Mutating a nanobody against an archaeal gelsolin-like protein

The most distinctive residue at this site is an arginine on a target loop, which the starting nanobody surrounds with aromatic rings and pairs with an aspartate. The target is a gelsolin-like domain-containing protein from a Candidatus Helarchaeota archaeon.

Target sequence: MSEPKIYHVIKGKLVEIKSAIFANGDSYVVEDPNRKILWIWIGSKSTVDEKFAAAEITQSELIKEHREFEIKSIEEGNEPNEFLDLFGESIKFVEGDVHSLLKHRENK

Starting nanobody: QVKLEESGGGLVQAGGSLRLSCAASGSTSSIGYMGWFRQAPGKEREFVADIYSSDGSTYYADSVKGRFTIYRDNYKNTVYLQMNSLKPEDTAVYYCNAFVLRDANTYWGQGTQVTVSS

A model of the two together, with the target as the first chain:
């Protein structure tokens, strides 16, 4: 299990995504199995409710399957090198949120 | 904004028992779970046990199952680790942690030394 798994937190649910594209209006959870860390990445424009929802779903859905892991939170802009190294140059930070990203794709 | 204070460590003979305590203070209303990790000299920190605030469910590392028990006092935001049948391999600094939902963040105590002599 060498590759990280990335989840987009959408309406209190985890949606697995393949690309490390992090929107500043949302929160994401990354499984780092080599370090045994569940990273919670918190976008700089995400709401307090979205931050809380990310914490709740990580606890209820992921940590129970990964009890030996620890949870580390990241505020956008303060990403540790260990986190960035998971993705190398493929990581992207974008403006927006799940609503604008989904609507842009679906209505075009 | 959550502070964790561990206590109860010390020197004990193999086969003996210790009880560790971790008291949480500060903005403790949204602690989601608390637990224990340990780190032996020259080794990486490893998970020991945790307990959920919502339903009291517990989980243990395989190396301590049947010997260690985690439990809590909800009134005081204190968790305990009862360690029985201690082995020299349990020698480590034991760290308490707490995941706080409101902060989406984990807080750590300073650690308490447990030394098990053979």
């Amino acid at each position: 299990m060498s590759e990280p798994k990335i989840y987009h937190v959408i309406k209190g649910k985890l949606v697995e995504i393949k690309s490390a594209i992090f929107a500043n209006g949302d929160s994401y959870v990354v499984e780092d199995p080599n370090r045994k860390i569940l990273w919670i990445w918190i976008g700089s424009k995400s709401t307090v409710d979205e931050k809380f929802a990310a914490a709740e779903i990580t606890q209820s859905e992921l940590i129970k399957e990964h009890r030996e892991f620890e949870i580390k939170s990241i505020e956008e802009g303060n990403e540790p090198n260990e986190f960035l190294d998971l993705f190398g140059e493929s990581i992207k930070f974008v403006e927006g949120d799940v609503h604008s990203l989904l609507k842009h794709r679906e209505n075009k | 904004q959550v502070k964790l204070e561990e206590s109860g460590g010390g020197l004990v003979q193999a086969g003996g028992s210790l009880r560790l305590s971790c008291a949480a203070s500060g903005s403790t209303s949204s602690i989601g779970y608390m637990g224990w990790f340990r780190q032996a000299p020259g080794k990486e920190r490893e998970f020991v046990a945790d307990i959920y605030s919502s339903d009291g469910s517990t989980y243990y590392a395989d190396s301590v199952k049947g010997r260690f028990t985690i439990y809590r006092d909800n009134y005081k935001n204190t968790v305990y680790l009862q360690m029985n049948s201690l082995k020299p391999e349990d020698t480590a600094v034991y760290y308490c942690n707490a995941f706080v939902l409101r902060d989406a963040n984990t807080y750590w105590g300073q650690g308490t030394q447990v030394t098990v002599s053979s």

All structures and changes in binding here come from computation, not measurement. Numbering runs sequentially along each chain, without an antibody scheme, and residues are the binder's unless I assign them to the target.

That arginine is target R67, met by binder F47, D50, Y52 and Y59. Along the neighbouring target helix lie Y33 from CDR1 and F99 and L101 from CDR3. Further along CDR3, A104, N105 and T106 hydrogen-bond to the strand carrying target I71 and S73, while framework R45 and W108 meet target E70. Each step mutates the running best, initially this design.

1. Grafting G32L and A104P onto the running best is predicted to loosen its grip on the target. Position 32 only grazes target Q59 either way. Proline at 104 keeps the backbone hydrogen bond to target S73 and the contact with target A55, but trades target K51 for I42. Elsewhere, Y33 and Y52 stop resting against target Q59, and F47 leaves target R67. Those losses may outweigh the new contacts from R102 and D103, though neither mutation can be blamed alone. Both are dropped.

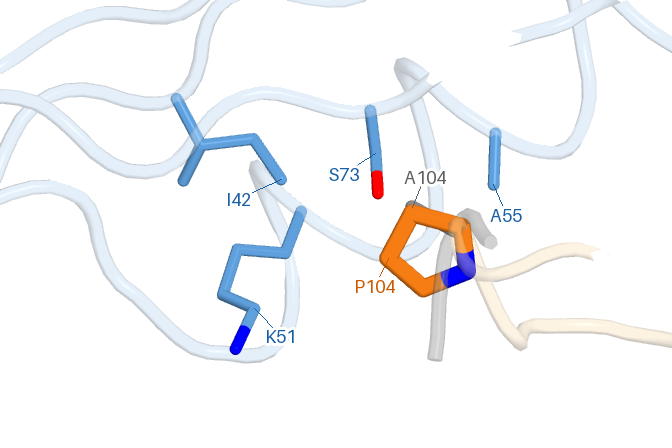
A104P near target I42, K51, A55 and S73, with the old side chain gray, the new one orange and target residues blue. In every panel, a dashed line is a polar contact in that particular model; the description keeps to bonds found in a majority of the models.

2. With Y33W, binding is expected to decrease relative to the running best. The CDR1 tyrosine lies against target Q59, I63 and I71, whereas tryptophan misses target I63. The larger ring presumably fits less well between helix and strand, so tyrosine stays.

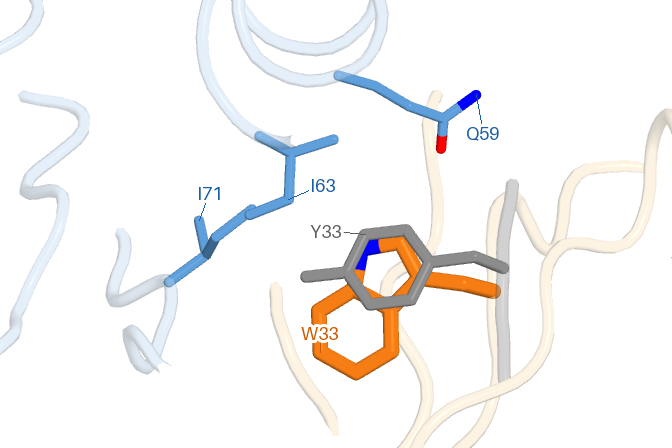
Y33W beside target Q59, I63 and I71.

3. L101Y: a probable impairment of predicted binding. Leucine in CDR3 nestles against target F52, A55, E56 and Q59, which tyrosine merely brushes. R102 picks up target F52, apparently without making up the difference. A branched aliphatic side chain seems to suit this helix face better than a flat ring, and leucine is kept.

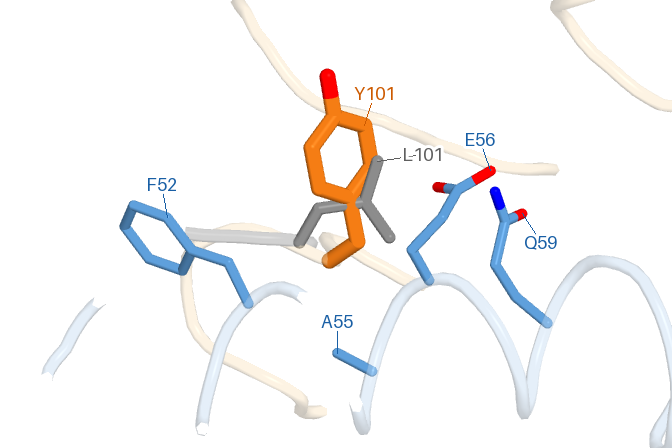
L101Y beside target F52, A55, E56 and Q59.

4. Adding L101W and N105Q to the running best loosens its modelled grip. Tryptophan retains leucine's partners on the helix, while the longer glutamine loses asparagine's hydrogen bond to target S73 and hardly reaches that residue. Either the bulk at 101 or the change at 105 could be responsible, and neither is carried forward.

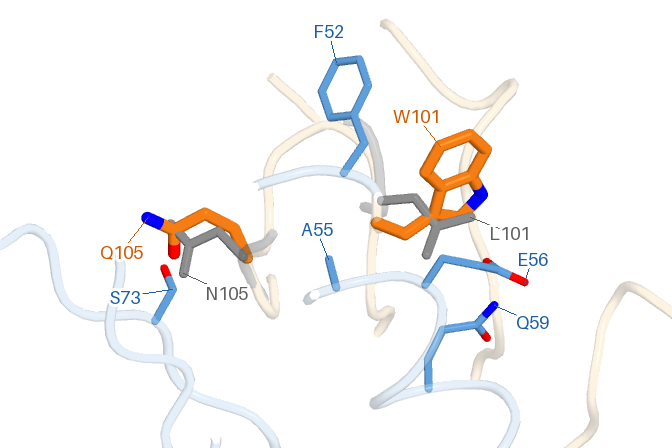
L101W and N105Q with target F52, A55, E56, Q59 and S73.

5. With Y59D, binding is expected to stay level with the running best. Aspartate at this CDR2 position still lies against target R67 and adds a salt bridge to it, while the D103 backbone gains a hydrogen bond to target S73. The charge pair may only repay the lost aromatic surface and the cost of stripping water from a carboxylate. Y59 stays.

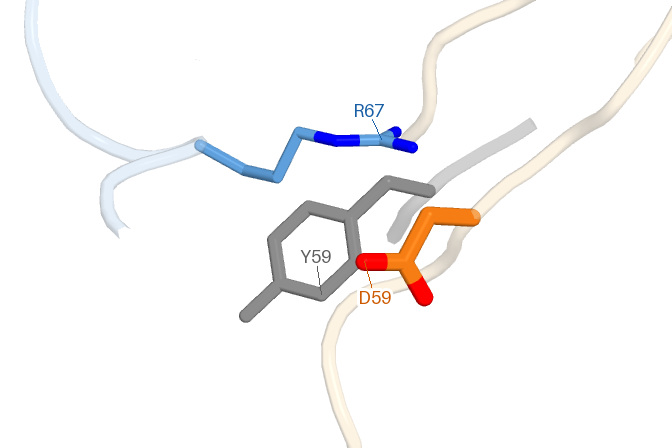
Y59D beside target R67.

6. N105K: probably a wash for predicted binding. Lysine gives up asparagine's hydrogen bond and close contact with target S73, which suggests that this side-chain interaction contributes little. The running best is unchanged.

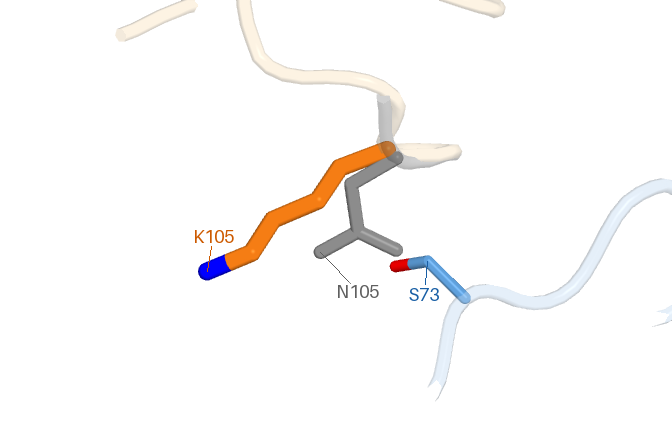
N105K beside target S73.

7. Grafting Y59E and L101Y onto the running best is predicted to loosen its grip severely. Glutamate keeps contact with target R67 and forms a salt bridge, but Y52 comes away from that arginine. Of leucine's helix partners, tyrosine at 101 holds only target E56. New polar contacts elsewhere, including E44 with target K36, do not rescue the design. L101Y is unfavorable alone and probably contributes, but the share due to Y59E is not measured by a variant of its own. Both are discarded.

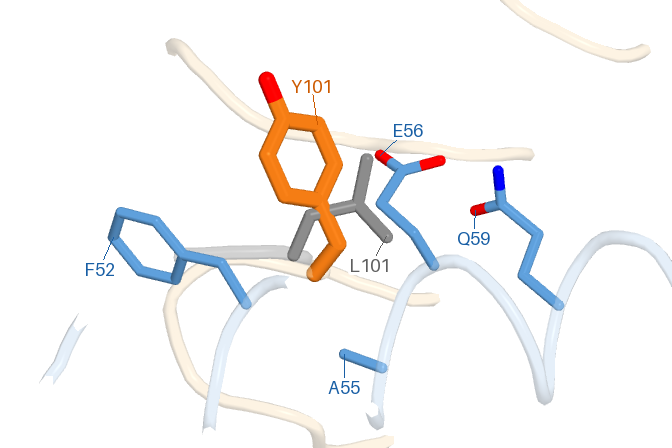
L101Y with target F52, A55, E56 and Q59.

8. With F99L, binding is expected to increase relative to the running best. The smaller CDR3 side chain keeps target Q59 and I71 but lets go of target A55. Around it, E44 forms a salt bridge with target K36 and the D103 backbone bonds to target S73. Y52 gains a hydrogen bond to target R67, while losing its packing there and its bond to the backbone of target Q59. The gain may come from this resettling, since leucine's own contacts do not explain it. This becomes the running best.

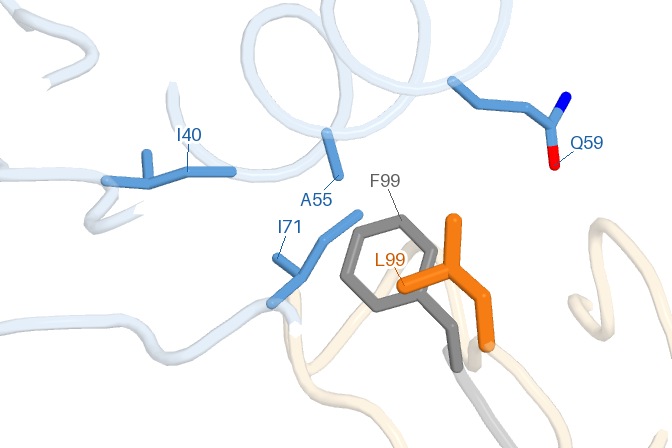
F99L among target I40, A55, Q59 and I71.

9. Y33R with R102F: a probable large impairment of predicted binding. Beforehand, Y33 rests on target Q59 and R102 in CDR3 only skims target K51 and F52. The mutant cannot be placed reliably on the target, so there are no new contacts to interpret and no way to divide the blame. The F99L design remains the running best.

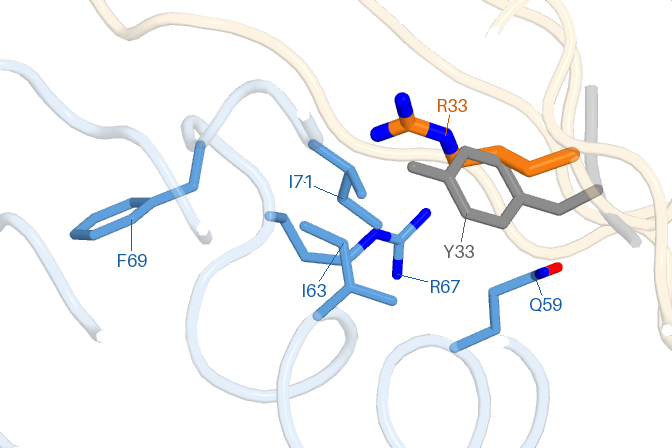
Y33R with target Q59, I63, R67, F69 and I71.

10. Putting N105L into the running best leaves its predicted grip about the same. Asparagine's hydrogen bonds to target S73 give way to leucine's contacts with target I42 and E75. Elsewhere, Y33 regains target I71, the E44 salt bridge goes, and D62 approaches the like charge of target E68. It looks like an even trade, and the mutation is not kept.

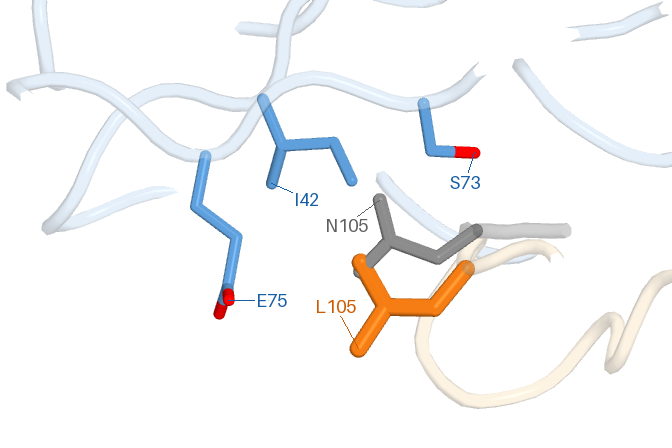
N105L near target I42, S73 and E75, with the old binder laid onto the new pose.

11. With S29F, Y52I and A104V together, binding is expected to fall far below the running best. Position 29 in CDR1 has no lasting contact before or after. Isoleucine at 52 loses tyrosine's hydrogen bond to target R67 but touches target Q59, I63, K64 and R67. Valine at 104 reaches beyond target K51 to target I40, I42 and A55. The whole binder shifts, however, separating Y33 from target Q59, F37 from target E68 and E44 from target K36. Richer local packing may come at the expense of the overall fit. None of these mutations is kept.

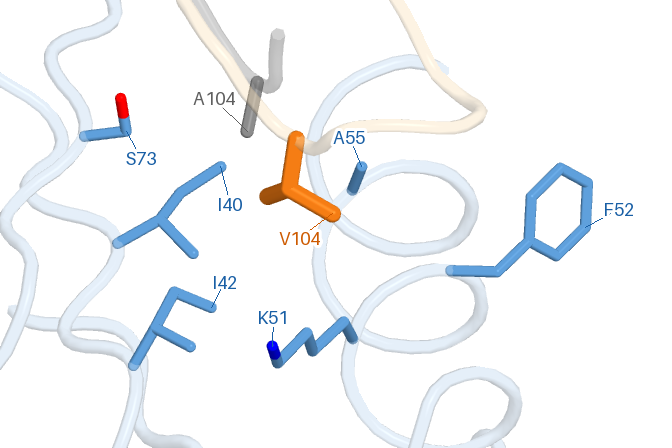
A104V among target I40, I42, K51, F52, A55 and S73.

12. G56N, L99F and N105T: a probable improvement in predicted binding. Position 56 in CDR2 makes no steady contact in either form. The restored phenylalanine regains target A55, and threonine at 105 hydrogen-bonds to the backbone of target I71 and S73, where asparagine bonds only to the latter. Threonine favors extended conformations, which could help CDR3 lie along the strand. Since 99 is back to its starting residue, the gain over the start lies with G56N, N105T or both. This is the new running best.

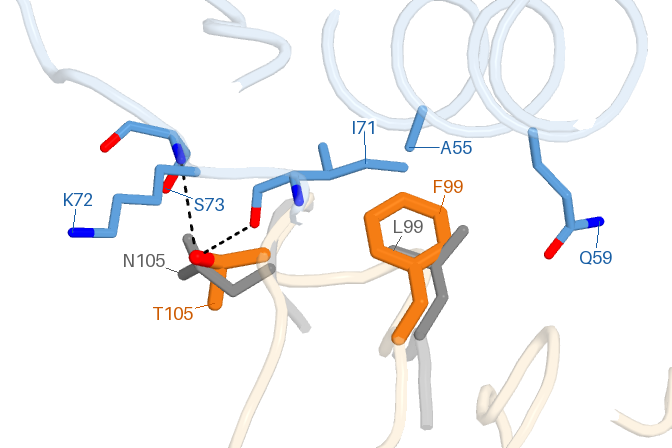
L99F and N105T with target A55, Q59, I71, K72 and S73.

13. Grafting Y52L onto the running best greatly loosens its computed grip. Tyrosine leans on target Q59, whereas leucine turns to target I63 and R67. Y33 also loses target Q59, F37 loses target E68 and the E44 salt bridge breaks, although S57 and Y59 gain contacts on the target loop. Leaving target Q59 poorly covered is one plausible cause. Y52 stays in the running best.

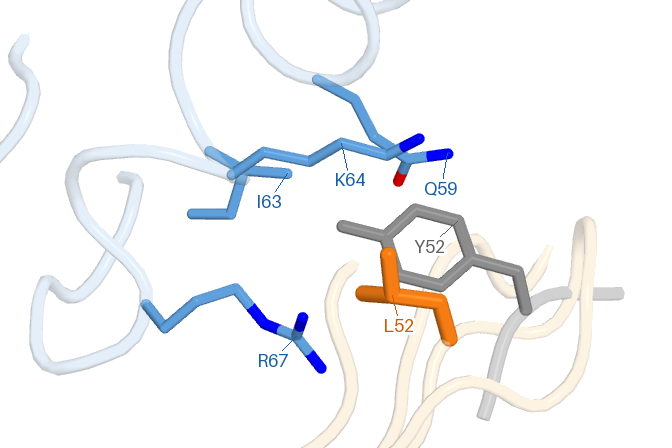
Y52L beside target Q59, I63, K64 and R67.

14. With Y52E and A104F, binding is expected to decrease relative to the running best. Glutamate replaces ring packing with a hydrogen bond to target Q59 and a salt bridge to target R67. Phenylalanine spreads over target I42, K51, F52 and A55, but the backbone bonds from binder positions 103 and 104 to target S73 disappear. The ring may pry CDR3 off the strand, though the glutamate could also carry a cost. Both are dropped.

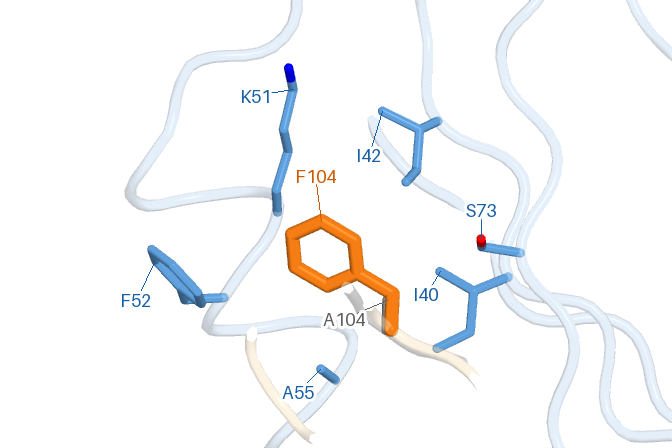
A104F among target I40, I42, K51, F52, A55 and S73.

15. Y33R with Y52L: a probable improvement in predicted binding. Arginine gives up tyrosine's contact with target Q59, keeps target I63, and hydrogen-bonds to the backbone of target R67 and F69, a job that suits its long reach and donor-rich tip. Leucine lies against target I63, K64 and R67. The G32 backbone now bonds to target Q59, and D55 forms a salt bridge with target K64. Y52L alone does badly on this same background, so Y33R is what turns it around. Perhaps leucine leaves room for arginine to reach the loop, which would also fit step 9, where tyrosine still occupies 52. Both mutations are carried forward.

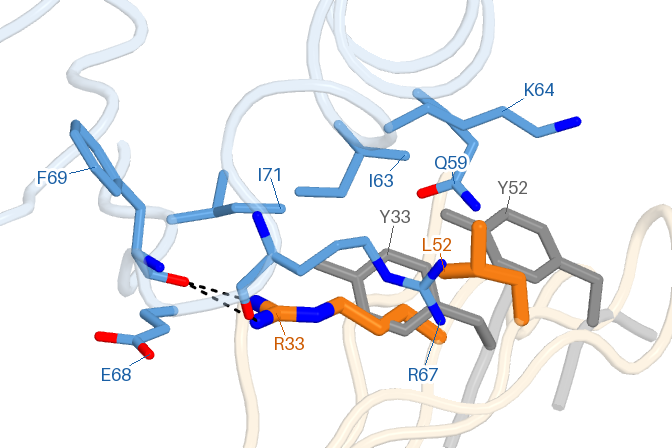
Y33R and Y52L with target Q59, I63, K64, R67, E68, F69 and I71.

16. Adding T105D to the running best leaves its predicted grip essentially unchanged. In this background threonine only brushes target S73, while aspartate sits against it and forms a hydrogen bond. As in step 6, that bond seems to matter little, and threonine stays.

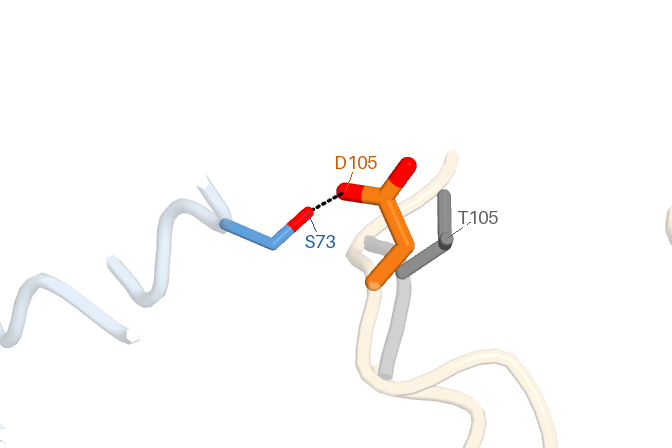
T105D beside target S73.

The overall best is the step 15 design, which carries Y33R, Y52L, G56N and N105T. It is predicted to bind far better than the start, with a confidently modelled interface.

Final nanobody: QVKLEESGGGLVQAGGSLRLSCAASGSTSSIGRMGWFRQAPGKEREFVADILSSDNSTYYADSVKGRFTIYRDNYKNTVYLQMNSLKPEDTAVYYCNAFVLRDATTYWGQGTQVTVSS

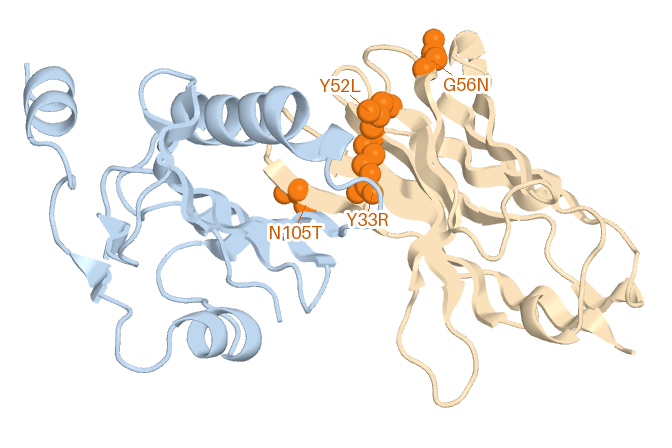
The final complex, with the target pale blue, the binder pale orange and the side chains that differ from the start as orange spheres.

So what does this target want? At its loop, the predictions favor binder R33 and L52 as a pair, with arginine bonding to the backbone and leucine covering target I63, K64 and R67. The best model also has D50 and D55 answering the charges of target R67 and K64, aromatic F47 and Y59 against target R67 and E68, and R45 and W108 at target E70. Of those supporting residues only Y59 is varied, and an acid there brings no predicted gain.

Along the helix and strand, the predictions favor leucine at 101, a hydrophobic phenylalanine or leucine at 99, and a small alanine at 104, with CDR3 hydrogen-bonded to target I71 and S73. Position 105 tolerates polar, charged and aliphatic side chains. The predictions argue against tryptophan at 33, tyrosine at 101 and replacing Y52 without R33. Tryptophan at 101 and larger residues at 104 also look unpromising, though they appear only alongside other mutations.